User: The target is an HTH arsR-type domain-containing protein from Verrucomicrobiota.

Target sequence: MIDFDQIDKTIHEKARLSIMTLLASRGEWSFQEMKAELGMSDGNLITHLRTLTAAEFVKEDRDESGNRPRTTYKLTAAGKKAFKNYIDLLESIVKSIKPDA

Starting minibinder: SEEEREIERLEEELEKAINEGDREAARDLLLKLFKIFRKSDRGFRRYPIIFLQFAEAAWELVDAYIEEQRRKQ

Predicted structure:
Amino acid sequence: MIDFDQIDKTIHEKARLSIMTLLASRGEWSFQEMKAELGMSDGNLITHLRTLTAAEFVKEDRDESGNRPRTTYKLTAAGKKAFKNYIDLLESIVKSIKPDA
Amino acid sequence: SEEEREIERLEEELEKAINEGDREAARDLLLKLFKIFRKSDRGFRRYPIIFLQFAEAAWELVDAYIEEQRRKQ
């Protein structure tokens, strides 16, 4: 039943799991909101967001209409599906760690 | 709510179990939290910050377990 190769290596990284969890909780997050909530450096957050965007799990929306450019992030449909599948797989693995007593 | 307070208590116990390296306790607490989140509604939408803490703890336990299993191969 459980195949560890089914774990999405893009999501199975502590920082990226945290990012996807926030994005799943609400429709859009700004870069600064995510940074503040996760306690990440700019460079670390940027690197992980690029990885998630390249995997097509996250999309960036840049709004330059105000005094300061705003960049927000959201999960794509593929990202939402991948996140759900990942959480389901985590539960299955946790159940398998030890025989039920 | 009563459910929210129970989740917060379980999360505190989970953090302690992980910090102490008590994998069996951490596993049992995670399974309780999975049941609560599946029973009520999608936990990441209703309790997003609490769910984030839960997700990180699950990641740590699962990552250690996978590495252990791969070393046995």
């Amino acid at each position: 039943m459980i195949d560890f190769d089914q774990i999405d290596k893009t999501i199975h990284e502590k920082a990226r799991l945290s990012i996807m969890t926030l994005l799943a909780s609400r429709g859009e997050w700004s870069f600064q909101e995510m940074k503040a909530e996760l306690g990440m450096s700019d460079g670390n957050l940027i690197t992980h967001l690029r990885t998630l965007t390249a995997a097509e799990f996250v999309k960036e929306d840049r709004d330059e209409s105000g005094n300061r450019p705003r960049t927000t992030y959201k999960l794509t449909a593929a990202g939402k599906k991948a996140f759900k599948n990942y959480i389901d797989l985590l539960e299955s693995i946790v159940k398998s760690i030890k025989p039920d007593a | 709510s009563e459910e929210e307070r129970e989740i917060e208590r379980l999360e505190e116990e989970l953090e302690k179990a992980i910090n102490e390296g008590d994998r069996e306790a951490a596993r049992d607490l995670l399974l309780k939290l999975f049941k609560i989140f599946r029973k009520s509604d999608r936990g990441f939408r209703r309790y997003p910050i609490i769910f984030l803490q839960f997700a990180e703890a699950a990641w740590e336990l699962v990552d250690a377990y996978i590495e252990e299993q791969r070393r046995k191969q």

Advisor: Every structure and binding outcome here is a prediction, with no experimental measurement behind it.

User: Would one expect a binder mutant with Arg23 to Gly and Arg27 to Leu to bind less well than the starting design?

Advisor: Yes, much weaker binding is predicted, so the starting design remains the current lead. On binder helix 2, Arg27 hydrogen-bonds to the backbone of target Val94 and Lys95 and rests against target Ile97, which binder Arg23 only grazes. Leucine's side chain cannot make those bonds, but the mutant cannot be placed reliably on the target, so the cause is uncertain.

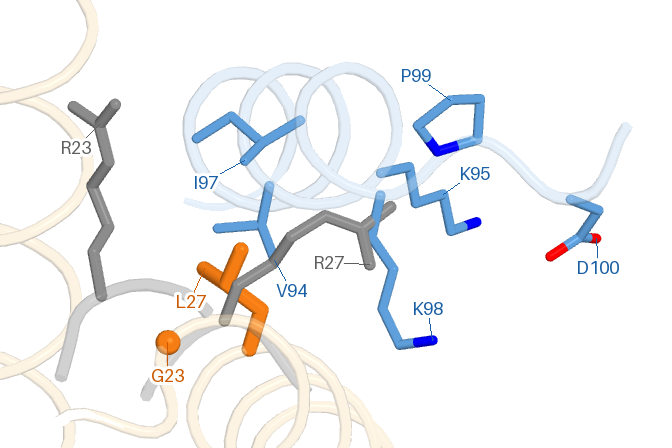
Arg23 to Gly and Arg27 to Leu near target Val94, Lys95 and Ile97, with old side chains gray, new ones orange and target residues blue. These views use one predicted model apiece and draw its polar contacts as dashes; the text counts only contacts that most of the models share.

User: Any binding penalty from Arg27 to Met with Arg42 to Gln?

Advisor: Yes, a penalty is predicted. Binder Met27 touches target Ile97 and Lys98 but gives up the backbone hydrogen bonds, and hydrophobic packing elsewhere thins. Binder position 42, on helix 3, has no lasting contact either way, making position 27 the likelier cause.

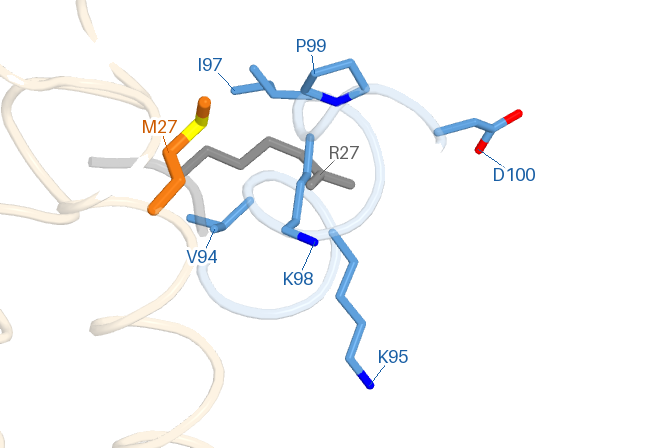
Arg27 to Met beside target Val94, Lys95, Ile97 and Lys98.

User: Would Phe34 to Met with Phe44 to Arg tighten or loosen the grip on the target?

Advisor: Loosen it greatly, by prediction. On binder helix 2, Phe34 covers target Ile87, Leu90, Glu91 and Val94, while methionine keeps only Leu90 and Glu91. On helix 3, binder Phe44 lies against target Ala24, Ser25 and Phe83, while arginine just brushes Ser25. Both sites lose packing, so neither can be blamed alone.

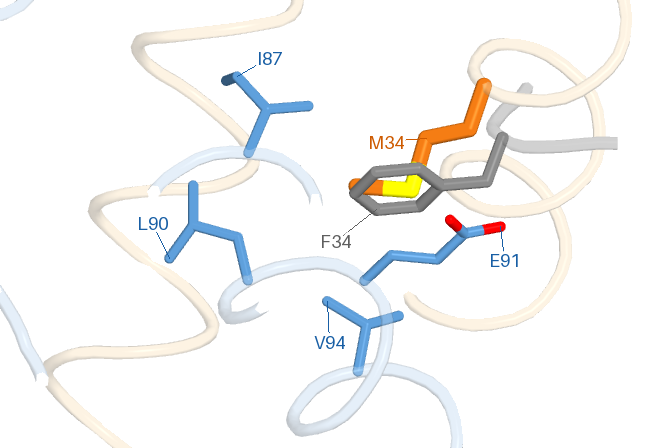
Phe34 to Met beside target Ile87, Leu90, Glu91 and Val94.

User: Does Trp59 to Arg weaken the interaction?

Advisor: No, the modelled interaction tightens, and this mutant becomes the current lead. On binder helix 4, arginine keeps tryptophan's contacts with target His12, Lys14 and Leu17, drops Glu13, and adds a hydrogen bond to the His12 backbone. Its long stem can pack while its tip donates that bond, which may outweigh losing the salt bridge from binder Glu60 to target Lys14.

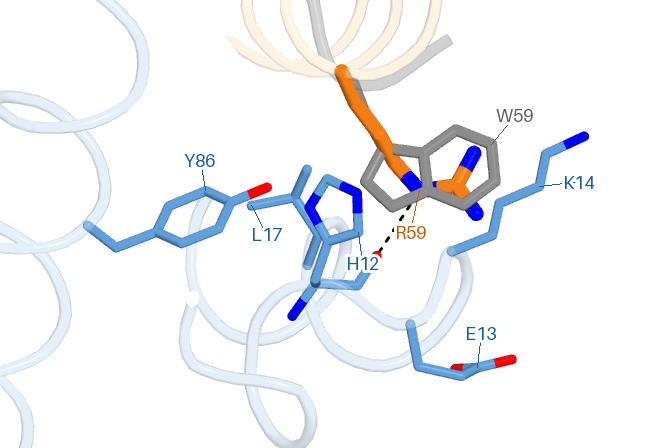
Trp59 to Arg beside target His12, Glu13, Lys14 and Leu17.

User: Would one expect the Leu52 to Lys mutant to bind less well than the current lead?

Advisor: No, comparable binding is expected, and the substitution is not kept. At this helix 4 position, lysine retains leucine's contacts with target Ser18, Thr21 and Leu38, though not Leu22. Its carbon chain probably stands in for much of the leucine.

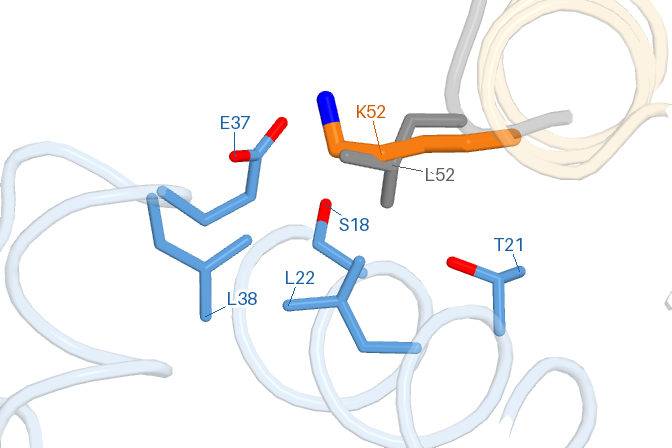
Leu52 to Lys among target Ser18, Thr21, Leu22 and Leu38.

User: Is there a binding penalty from Phe44 to His with Ala55 to Lys?

Advisor: None is predicted, and no bonus either, so the current lead stands. Binder Phe44 by now only skims target Ser25, so there seems little to lose when histidine makes no stable contact. On helix 4, binder Lys55 keeps alanine's contact with target Leu17 and hydrogen-bonds to target Ser18, without a net benefit.

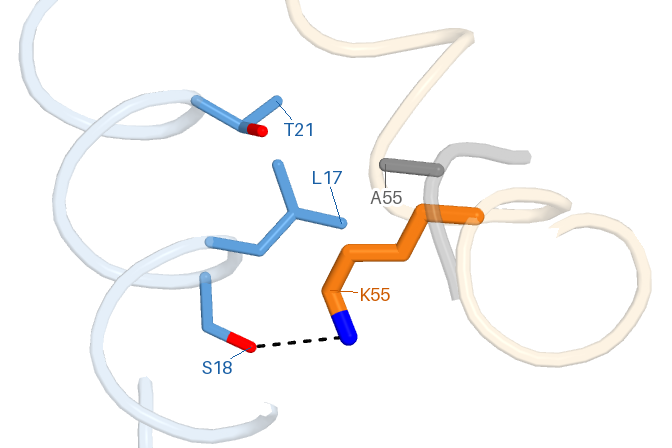
Ala55 to Lys beside target Leu17, Ser18 and Thr21.

User: Would Pro48 to Ile tighten or loosen the grip?

Advisor: Loosen it, according to the prediction. Binder Pro48, on helix 4, lightly touches target Leu22, Ser25 and Trp29, and isoleucine presses more fully on the latter two. However, binder Ile49 loses target Glu37, and binder Phe51 loses target Thr21 and Ser25. The larger side chain may gain its contacts at its neighbors' expense.

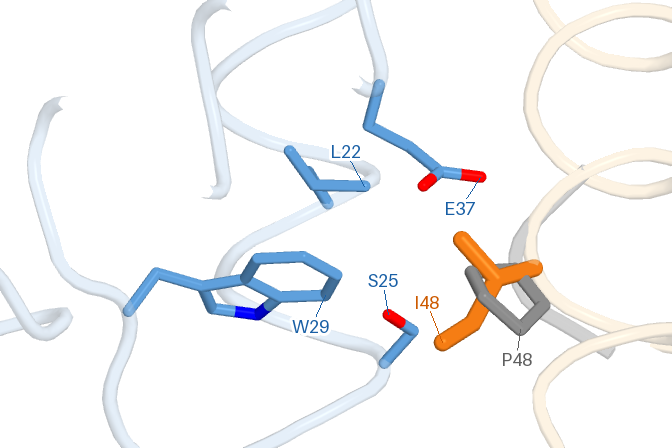
Pro48 to Ile near target Leu22, Ser25 and Trp29.

User: Does Tyr65 to Thr weaken the interaction?

Advisor: Yes, it sharply weakens the predicted interaction. Binder Tyr65, on helix 4, nestles against target Phe4, Ile93 and Ile97, whereas threonine scarcely reaches target Ile2, Phe4 and Ile97. This lone substitution suggests that the hydrophobic patch needs the ring's reach and surface.

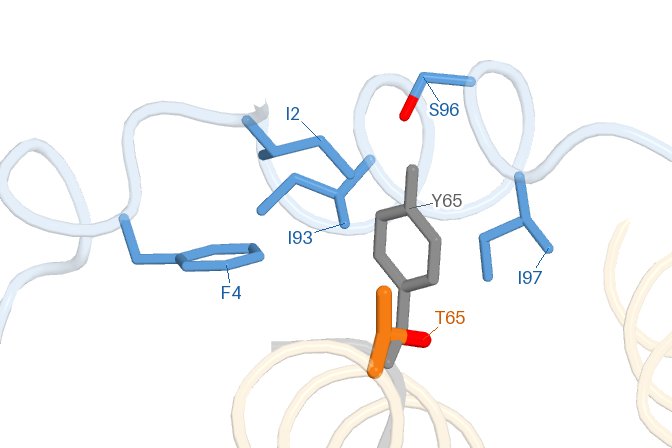
Tyr65 to Thr beside target Ile2, Phe4, Ile93 and Ile97.

User: Is weaker binding predicted with Phe34 to Leu and Leu52 to Phe?

Advisor: Yes, the predicted binding is far weaker. Binder Leu34 keeps target Glu91 but loses the hydrophobic Ile87 and Leu90. Binder Phe52 keeps target Ser18, Thr21 and Leu38 but loses Leu22 despite its size. Shrinking position 34 is a plausible cause, though the pair does not isolate it.

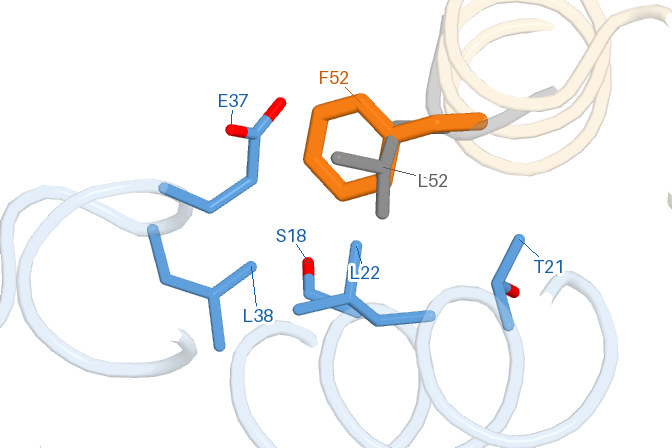
Leu52 to Phe among target Ser18, Thr21, Leu22 and Leu38.

User: Any binding penalty from Arg59 to Ser with Ile66 to Trp?

Advisor: Yes, a large computed penalty. Binder Ser59 loses the hydrogen bond to the target His12 backbone and the close packing with target His12, Lys14 and Leu17. Farther along helix 4, binder Trp66 meets target Phe4 just as isoleucine does. Serine's short reach is the more visible explanation, although tryptophan's bulk may contribute.

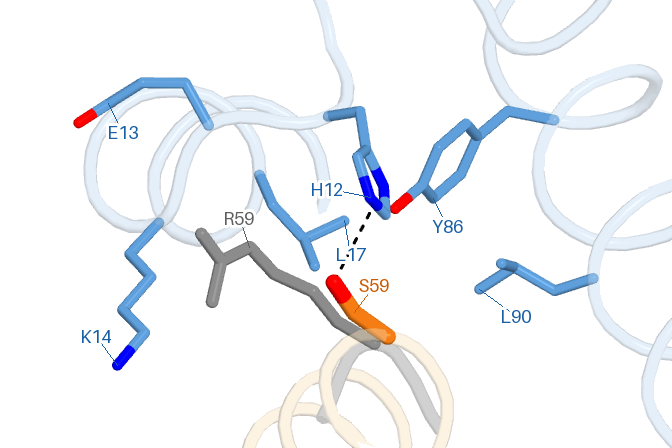
Arg59 to Ser beside target His12, Lys14 and Leu17.

User: Would Arg27 to Tyr with Leu61 to Phe tighten or loosen the grip?

Advisor: Likely neither, by prediction, and the current lead is unchanged. Binder Tyr27 trades arginine's backbone hydrogen bonds for packing against target Val94. On helix 4, binder Phe61 touches target Val94 and Ile97, as leucine does. Added aromatic surface may compensate, so those bonds appear replaceable in some combinations.

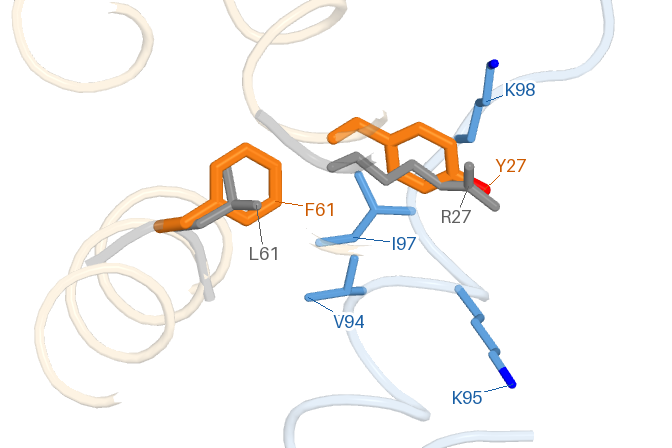
Arg27 to Tyr and Leu61 to Phe near target Val94, Lys95 and Ile97.

User: Does Leu52 to Val with Glu56 to Val weaken the interaction?

Advisor: No, the predicted interaction tightens, and both substitutions join the current lead. Binder Val52 reaches target Ser18, Thr21, Leu22 and Leu38, matching leucine with less bulk. A helical turn away, binder Val56 settles against target Lys14, which glutamate hardly touches. Compact nonpolar side chains may seat helix 4 better, but the credit cannot be divided.

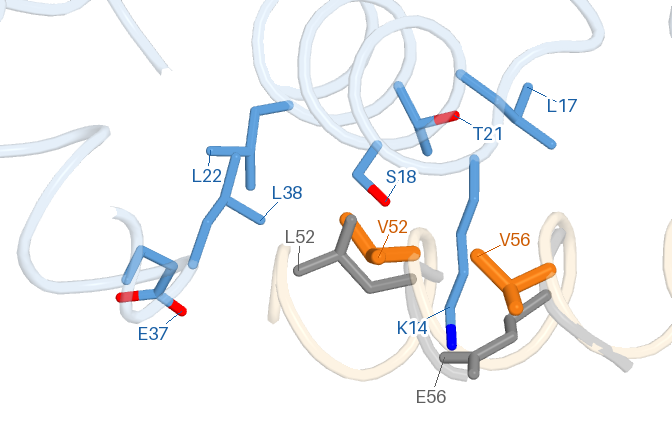
Leu52 to Val and Glu56 to Val near target Lys14, Ser18, Thr21, Leu22 and Leu38.

User: Would one expect Arg27 to Glu with Tyr65 to Trp to bind less well than the current lead?

Advisor: Yes, much weaker binding is predicted. Binder Glu27 still touches target Ile97, but its carboxylate cannot donate arginine's hydrogen bonds to the backbone of target Val94, Lys95 and Ile97. Binder Trp65 keeps tyrosine's partners, while binder Leu61 loses target Ile97. That points toward position 27 without clearing the tryptophan.

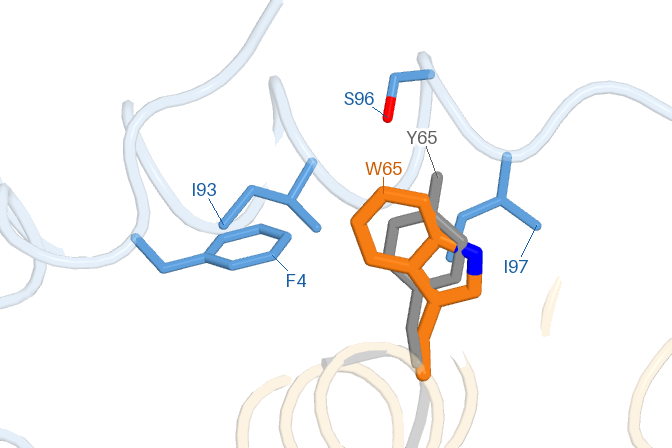
Tyr65 to Trp beside target Phe4, Ile93 and Ile97.

User: Do Arg38 to Phe and Asp63 to Tyr carry a binding penalty?

Advisor: Yes, a heavy one is predicted. Binder Arg38, on helix 2, forms salt bridges with target Asp88 and Glu91, which phenylalanine exchanges for contact with target Ile87. Binder Asp63, on helix 4, hydrogen-bonds to target His12, which tyrosine merely grazes. Losing either polar match could account for the drop.

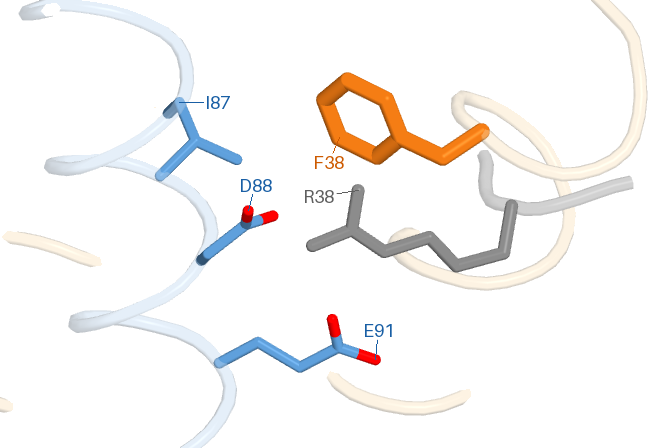
Arg38 to Phe beside target Ile87, Asp88 and Glu91.

User: Would Pro48 to Arg with Tyr65 to His tighten or loosen the grip?

Advisor: Loosen it considerably, as modelled. Binder Arg48 lies against target Leu22 and Trp29 and gains a salt bridge with target Glu37, but binder Phe51 loses target Thr21, Ala24 and Ser25. Binder His65 keeps target Ile97 while losing Phe4 and Ile93. Both effects resemble the earlier single substitutions at these positions, so both may matter.

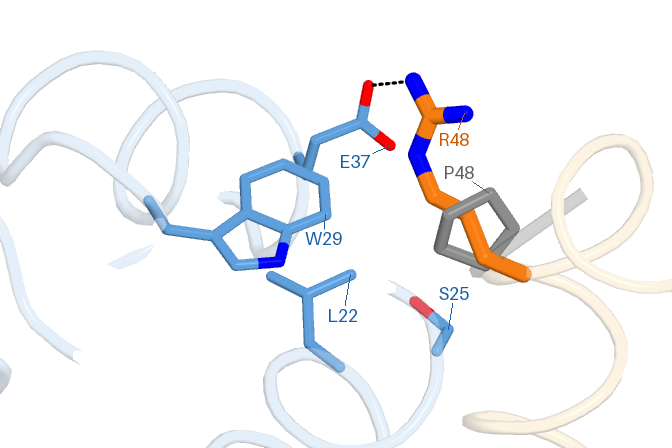
Pro48 to Arg near target Leu22, Ser25, Trp29 and Glu37.

User: Does Val52 to Tyr with Gln69 to Leu weaken the interaction?

Advisor: Yes, the computed interaction is far weaker. Binder Tyr52 touches the same target residues as valine. On helix 4, binder Leu69 makes firmer contact with target Phe4 than glutamine does, while binder Tyr65 loses that partner. Crowding at either site is possible, but the contacts do not clearly explain so large a drop.

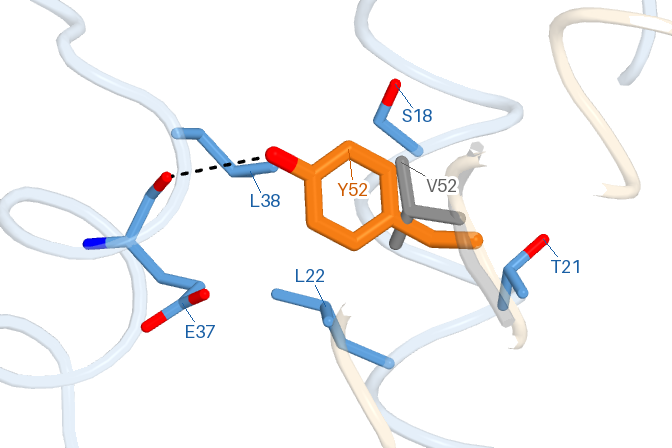
Val52 to Tyr among target Ser18, Thr21, Leu22 and Leu38.

User: Is weaker binding predicted with Phe44 to Arg and Phe51 to Tyr?

Advisor: No, better binding is predicted, and this mutant becomes the current lead. On helix 4, binder Tyr51 keeps phenylalanine's contacts with target Thr21, Ala24, Ser25 and Phe83. Binder Arg44 brushes target Ala24 and Ser25, and binder Phe34 regains target Ile87 and Val94. Unlike in the starting design, binder Phe44 has no stable contact to lose, which may be why arginine is tolerated here. The contacts do not reveal which substitution brings the gain.

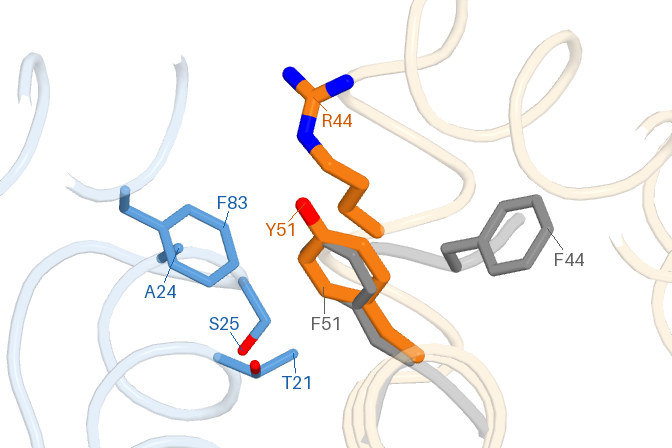
Phe44 to Arg and Phe51 to Tyr near target Thr21, Ala24, Ser25 and Phe83.

User: Which design comes out best overall?

Advisor: The current lead, carrying Phe44 to Arg, Phe51 to Tyr, Leu52 to Val, Glu56 to Val and Trp59 to Arg. It is predicted to bind far better than the starting design, with a confidently modelled interface.

Final sequence: SEEEREIERLEEELEKAINEGDREAARDLLLKLFKIFRKSDRGRRRYPIIYVQFAVAARELVDAYIEEQRRKQ

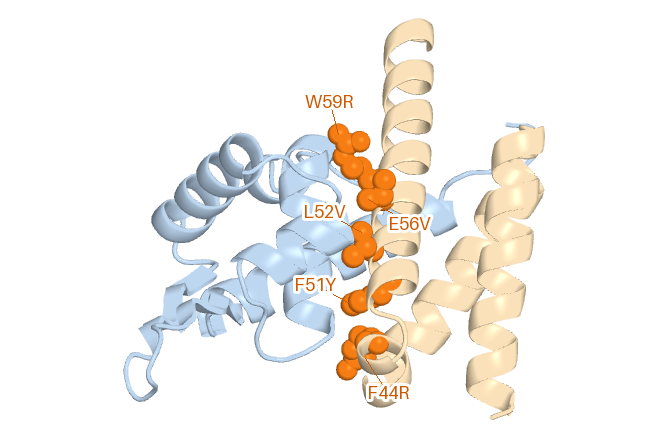
The whole final complex, with the target pale blue, the binder pale orange and side chains that differ from the start as orange spheres.

User: What does this target want from a binder?

Advisor: The predictions favor hydrophobic packing from binder helices 2 and 4, supported by well-placed polar groups. Aromatic rings suit three sites: binder Phe34 against target Ile87, Leu90 and Val94, binder Tyr51 against target Thr21 and Phe83, and binder Tyr65 against target Phe4, Ile93 and Ile97. Compact valines are favored as a pair at binder positions 52 and 56.

Among polar residues, binder Arg59 has the clearest support, combining packing with a hydrogen bond to the target His12 backbone. Paired substitutions also suggest keeping binder Arg38 opposite target Asp88 and Glu91, binder Asp63 beside target His12, and binder Arg27 at the target backbone around Val94, although binder Tyr27 with Phe61 does comparably.

The predictions disfavor threonine at binder position 65 and isoleucine at 48. Less certainly, because these come paired with other substitutions, they disfavor removing the ring at 34, shortening 59, arginine at 48, histidine at 65, an acid at 27 and aromatic bulk at 52. A new contact is no assurance of better predicted binding, especially when neighboring residues lose theirs.